# Side-chain swaps in a minibinder against a Clostridium phage tail assembly chaperone

The target was a phage tail assembly chaperone from Clostridium, or possibly one domain of it.

Target sequence: MTNALDLLLGNEELLQKPSKEFIVRRLSRGDVEFKLTLEAVTMNQFKHIQQMCTDKRGTVDAIGVQVMLLTYGVREFNNKLAENKDKLQDTFTKLGVANSEGLVQKVLLPGEISTIASEITDLSGFGG

Starting minibinder: MSRRKRERAKILKSLYKILKPWGLISDSEGMVKSLLKALKDFGLDADEEEVRRFVEKAFREER

Predicted starting complex, target first:
């Protein structure tokens, strides 16, 4: 490989988003782990979160950012993924929530949301 | 440092880490405002001078 583009094309796994597993210990039962798949957010998702959570003075809504990070970055809660659509709709109905933002806030404690949001932030290449 | 002071330092550091990627304002004033809002939203004391000192130190350390 002679340059950066040759490296990229020869190693297509570099195009996959960073991801990791995260276990919510409080929700795990014996040997059955409540396991979430965390993924980096995309540039479009990052921009959308900024638009929704930053006011015109530049002040950021920390709670809103964290919740939205989970709706995009937790694979099991992301209702934009076609493979999740039926399962999430069933879950929303059974738990009495309207959407993934409601699901996140009903299922997880504030500290769990903050921890998972921090992990997604790290996966997305922020913080160094 | 007292237990309360150590807890506040941890809270500020945690909030800063969450907010840092999302601050469209790359200057210290935007970060100060966002931290103050976050402290208020969590029902915590929002001491502007403390937050300013924290932000100044954090920005200095991130060269």
């Amino acid at each position: 490989m002679t340059n950066a583009l040759d490296l990229l094309l020869g190693n297509e796994e570099l195009l996959q988003k960073p991801s990791k597993e995260f276990i919510v210990r409080r929700l795990s039962r014996g040997d059955v782990e409540f396991k979430l798949t965390l993924e980096a957010v995309t540039m479009n998702q990052f921009k959308h979160i900024q638009q929704m959570c930053t006011d015109k003075r530049g002040t950021v809504d920390a709670i809103g950012v964290q919740v939205m990070l989970l709706t995009y970055g937790v694979r099991e809660f992301n209702n934009k993924l076609a493979e999740n659509k039926d399962k999430l709709q069933d879950t929303f109905t059974k738990l009495g929530v309207a959407n993934s933002e409601g699901l996140v806030q009903k299922v997880l404690l504030p500290g769990e949301i903050s921890t998972i949001a921090s992990e997604i932030t790290d996966l997305s290449g922020f913080g160094g | 440092m007292s237990r309360r002071k150590r807890e506040r330092a941890k809270i500020l550091k945690s909030l800063y880490k969450i907010l840092k990627p999302w601050g469209l304002i790359s200057d210290s004033e935007g970060m100060v405002k966002s931290l103050l809002k976050a402290l208020k939203d969590f029902g915590l004391d929002a001491d502007e001078e403390e937050v300013r000192r924290f932000v100044e130190k954090a920005f200095r350390e991130e060269r």

All structures and binding effects described here were computed rather than measured, and may be mistaken.

## S34L

The S34L variant was predicted to bind more weakly than the starting design. Ser34, in the binder's second helix, had hydrogen-bonded to the backbone of target Val60. Leucine cannot make that bond, which may explain the loss, although the variant's pose was too uncertain to assign new contacts. The starting design remained the parent sequence.

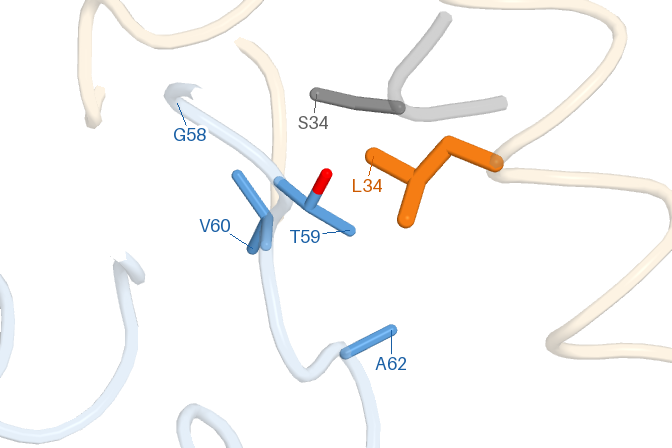
S34L beside target Gly58, Thr59, Val60 and Ala62, with the old side chain in gray, the new one in orange and target residues in blue. Each close-up shows one of several predicted models, with close polar atoms joined by dashes; the text counts only contacts that most of the models share.

## I18M

I18M, in the first helix, left predicted binding essentially unchanged. Isoleucine had rested against target Gln66, Ala117 and Ser118, whereas methionine kept Gln66 and turned toward Ala62, Val65 and Leu69. Binder Trp22 also changed partners, gaining target Val41 and Thr121 while leaving Ile49 and Gln50. These exchanges apparently balanced, and Ile18 was retained.

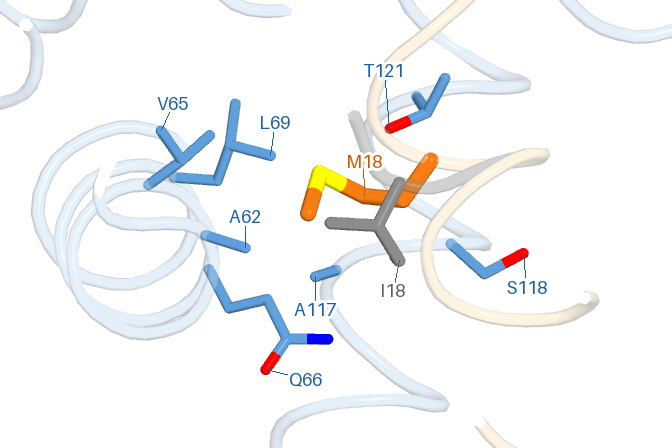
I18M among target Ala62, Val65, Gln66, Leu69, Ala117 and Ser118.

## L19Y + A38E

Combining L19Y with A38E gave a predicted loss. Binder Leu19 had lain against target Val60 and Ala62, and binder Ala38 had grazed that same alanine. A bulky ring and a carboxylate could each be awkward beside this nonpolar patch, but without a reliable pose the cause remained unclear. Neither swap was kept.

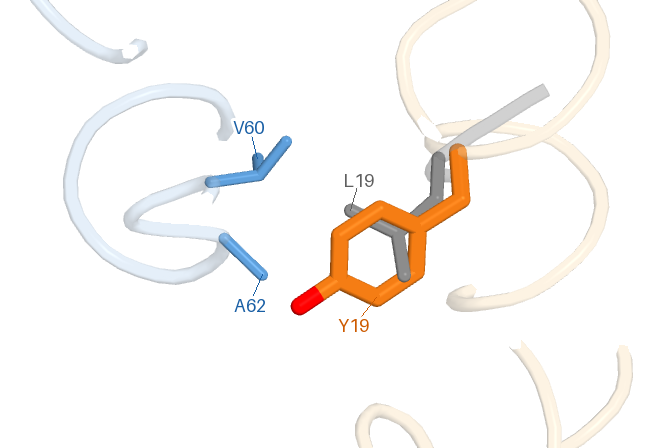
L19Y near target Val60 and Ala62.

## L15T + P21E + W22M

Three swaps in the first helix, L15T + P21E + W22M, produced a large predicted gain. Leu15 had lacked a steady contact, but threonine hydrogen-bonded to target Gln66. Glu21 kept the proline's contact with target Phe126 and added Gly127, although it lay near the like-charged Asp122. Met22 preserved the tryptophan's packing on target Phe46, Val65 and Leu69, exchanging Ile49, Gln50 and Val60 for Thr121 and Phe126.

The pose also shifted, bringing binder Ile11 onto target Pro110 and Gly111, and binder Ser14 onto target Ser114. A flexible methionine may have let the helix settle along more of the target, but no single swap could be credited. This variant became the parent sequence.

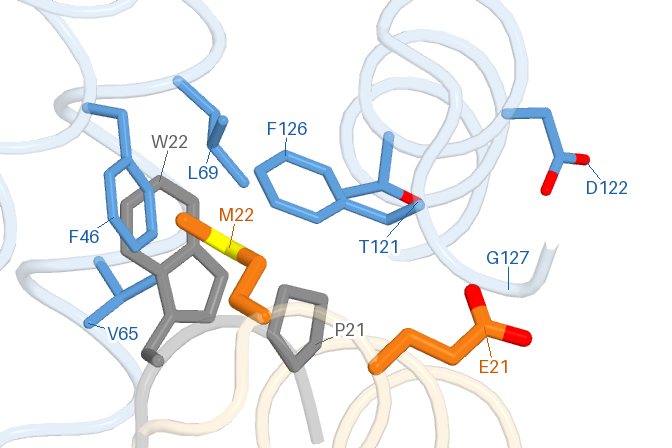
W22M and P21E with target Phe46, Val65, Leu69, Thr121, Asp122 and Phe126.

## T15A + K57E

With T15A + K57E, the binder was predicted to bind more weakly. Alanine lost the threonine's hydrogen bond and only brushed target Gln66. Position 57, in the third helix, had no steady target contact with either charge. The missing hydroxyl was therefore the likelier cause, though an indirect effect of the charge reversal could not be excluded. Both swaps were discarded.

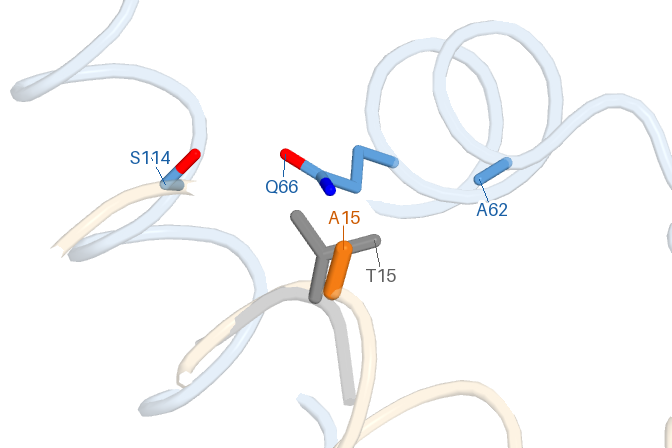
T15A beside target Ala62, Gln66 and Ser114.

## S14N

S14N alone brought a predicted gain. The binder's serine had simply rested against target Ser114. Asparagine maintained that contact, added a hydrogen bond to it and reached target Ser118, a helical turn further on. Its longer, polar side chain seemed well matched to this hydroxyl-bearing face, and Asn14 entered the parent sequence.

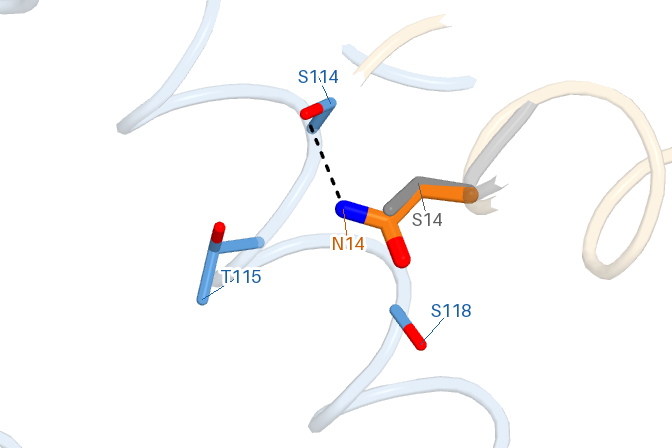
S14N facing target Ser114, Thr115 and Ser118.

## L24I

A predicted loss followed L24I, in the loop after the first helix. Both isomers touched target Gln50, Val60 and Val65, so their own contacts did not explain the difference. Nearby, however, binder Ile18 and Met22 withdrew from target Thr121, and Met22 also left Val65. Branching closer to the backbone may have disturbed the seating of the adjoining helix. Leu24 stayed.

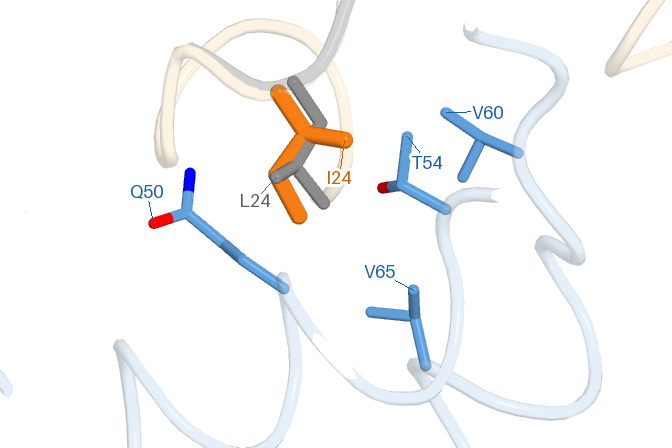
L24I with target Gln50, Thr54, Val60 and Val65.

## K10P + M22A

The K10P + M22A variant was predicted to bind far more weakly. Alanine at position 22 still touched target Phe46 and Phe126 but fell short of Val65, Leu69 and Thr121. Pro10 lost the lysine's contact with target Gly111, and the hydrogen bond from binder Glu7 to that glycine's backbone disappeared. An underfilled hydrophobic site and a helix strained by proline were both plausible causes. The parent sequence was unchanged.

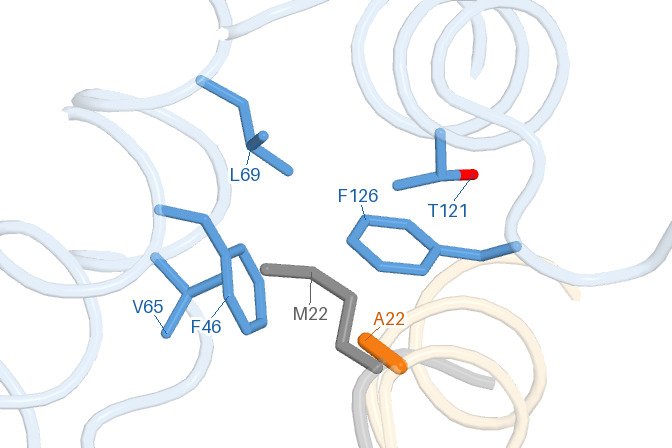
M22A among target Phe46, Val65, Leu69, Thr121 and Phe126.

## K33E

Reversing a charge in the second helix with K33E made no appreciable difference to predicted binding. Lysine and glutamate alike only skimmed target Thr59, suggesting that the position was too peripheral for its charge to matter. The swap was not adopted.

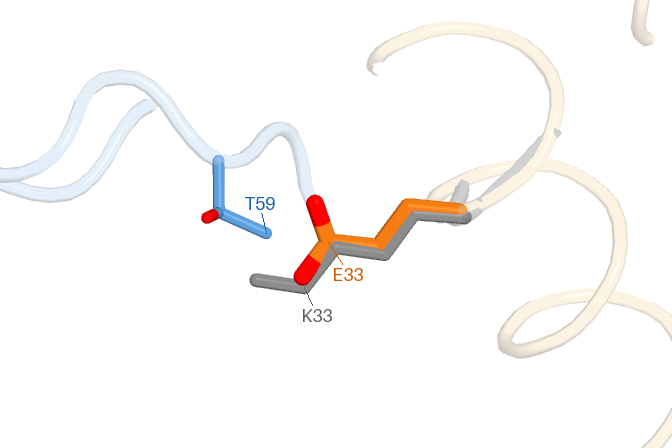
K33E near target Thr59.

## I11L + K17N

I11L + K17N registered a predicted loss. Binder Ile11 had sat against target Pro110 and Gly111, whereas leucine made only glancing contact with Gln66, Pro110 and Ser114. Binder Lys17 had supplied a hydrogen bond to target Ser118 and a salt bridge to Asp122, and the shorter, neutral asparagine held neither. Either change could have been responsible, and neither was carried forward.

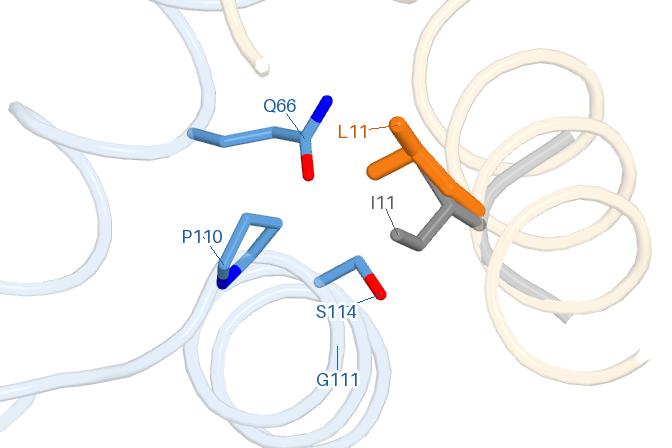
I11L with target Gln66, Pro110, Gly111 and Ser114.

## I11M + E21D + S34Y

The predicted loss for I11M + E21D + S34Y was large. Met11 held target Pro110 but not Gly111. Asp21 remained near the negative charge of target Asp122 while giving up Gly127. Tyr34 packed on target Thr59 and Val60, replacing the serine's bond to the Val60 backbone with one to the Gly58 backbone.

New contacts from binder Asn14 to target Thr115 and from binder Phe42 to target Ile113 evidently did not compensate. Since leucine at position 34 had been unfavorable on its own, losing the small serine was a reasonable suspect, though unproven here. All three swaps were dropped.

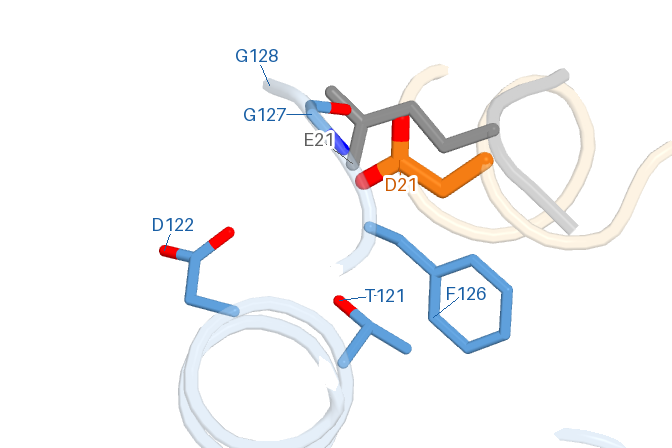
E21D beside target Thr121, Asp122, Phe126 and Gly127.

## N14Y + K17D + L19M

Together, N14Y + K17D + L19M yielded a variant predicted to bind much more weakly. Tyr14 still covered target Ser114 and Ser118 but lacked the asparagine's hydrogen bond. Asp17 lost the lysine's bonds to target Ser118 and Asp122, and put a negative charge where a positive one had paired. Met19 added target Val60 to the existing Ala62 contact.

Elsewhere the interface rearranged, with binder Glu21 bonding to target Thr121 and binder Glu7 releasing target Gly111. The loss of polar pairing at positions 14 and 17 probably outweighed the additions, and the parent sequence stood.

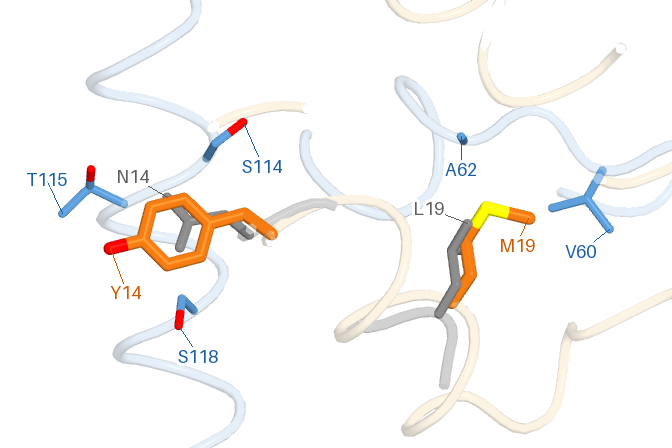
N14Y and L19M with target Val60, Ala62, Ser114 and Ser118.

## K20F + F42W

K20F + F42W was predicted to bind far more tightly. At position 42, in the second helix, tryptophan kept the phenylalanine's packing on target Ile63 and Pro110 and extended to Ile113. Position 20 made no steady target contact before or after. Binder Thr15 packed more closely on target Gln66, and binder Asp41 no longer lay near the like-charged target Asp61, although binder Ile18 and Met22 lost target Thr121.

Fuller coverage of a hydrophobic patch by the larger ring was the most direct explanation, but Phe20 might have contributed through the binder's own fold. Both swaps passed into the parent sequence.

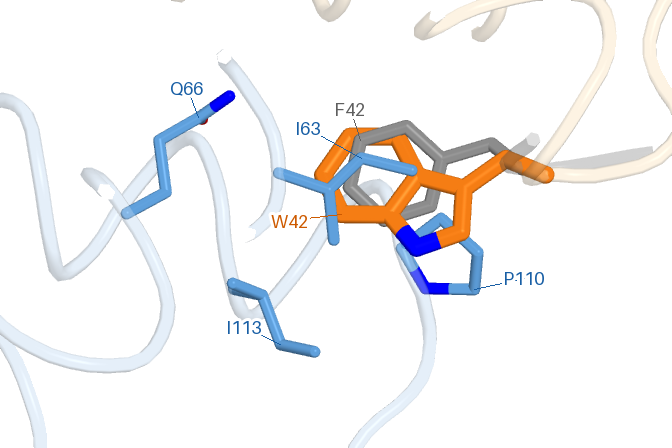
F42W against target Ile63, Gln66, Pro110 and Ile113.

## D41E

Predicted binding held roughly level with D41E. The binder's aspartate had scarcely reached target Ile63. The longer glutamate packed against it, but also brought its charge close to target Asp61. Added packing and repulsion may have canceled, and Asp41 was retained.

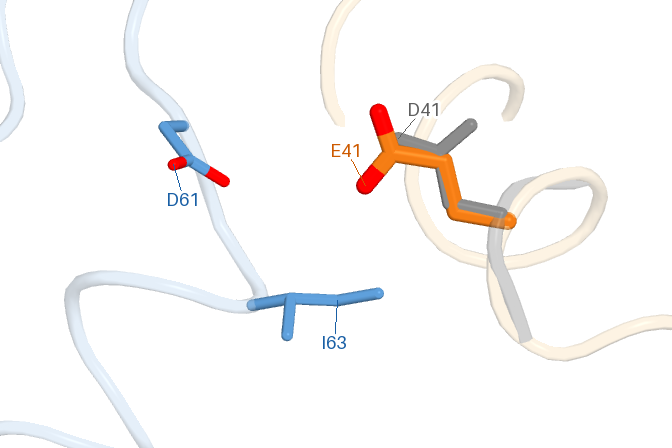
D41E near target Asp61 and Ile63.

## M22V + S34L

A large predicted loss accompanied M22V + S34L. Like alanine before it, valine at position 22 touched target Phe46 and Phe126 without reaching Val65 or Leu69. Leu34 lay against target Val60 but could not bond to its backbone, and binder Ala38 lost contact with target Ile63. Because S34L alone had been unfavorable in the starting design, the shorter side chain at position 22 could not be given all the blame. Neither swap was kept.

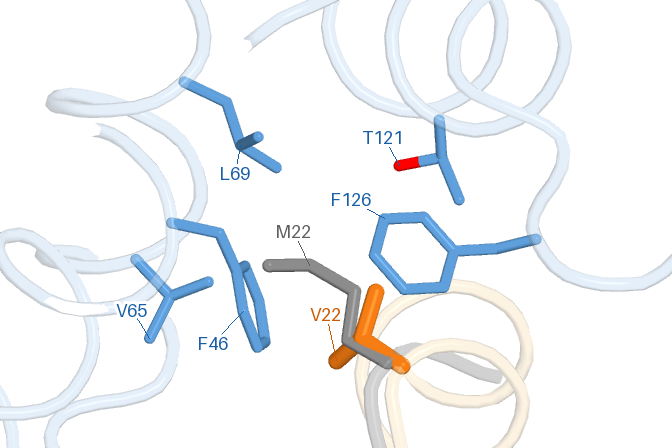
M22V among target Phe46, Val65, Leu69, Thr121 and Phe126.

## E21G + V51I

E21G + V51I was predicted to bind about as tightly as the parent sequence. Glycine gave up most of the glutamate's packing on target Phe126 and Gly127, but also removed the like charge beside Asp122, perhaps an even trade. Position 51, in the third helix, had no steady contact in either form. Binder Ile11 gained target Ser114, while binder Ala38 lost target Ile63. The swaps were not adopted.

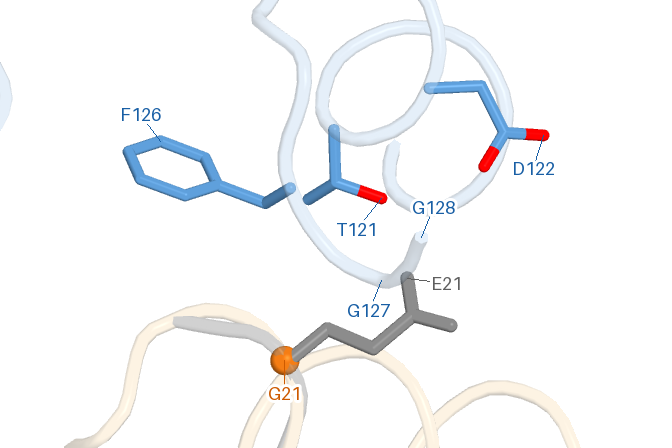
E21G beside target Thr121, Asp122, Phe126 and Gly127.

## S14N + L15T + K20F + P21E + W22M + F42W

The best design carried these six swaps. It was predicted to bind far more tightly than the starting design, with a confidently modelled interface.

Final minibinder: MSRRKRERAKILKNTYKILFEMGLISDSEGMVKSLLKALKDWGLDADEEEVRRFVEKAFREER

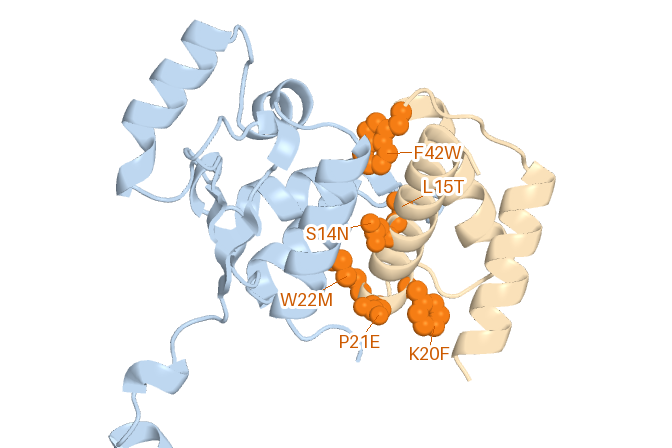
The whole final complex, with the target in pale blue, the binder in pale orange and side chains that differ from the start as orange spheres.

## What the predictions favored

The predictions favored a binder whose first helix combined hydrophobic packing with matched polar groups. A long, flexible methionine at position 22 spanned target Phe46, Val65, Leu69 and Phe126. Binder Asn14, Thr15 and Lys17 paired with target Ser114, Gln66 and the Ser118–Asp122 face, respectively. Ile11 covered target Pro110 and Gly111, while position 18 accepted either isoleucine or methionine. Beyond that helix, the preferred residues were leucine at 24 against target Gln50 and Val65, a small serine at 34 bonded to the Val60 backbone, and a large aromatic at 42 over Ile63, Pro110 and Ile113.

The changes to avoid were short side chains at 22, bulky ones at 34, isoleucine at 24, proline at 10, replacement of Ile11 or Lys17, loss of hydrogen bonding at 14 or 15, and the pairing of Tyr19 with Glu38. Only the preferences at 14, 24 and 34 rested on single swaps, and the rest were inferred from combinations. Glycine at 21 and glutamate at 33 or 41 appeared tolerated, without a predicted benefit.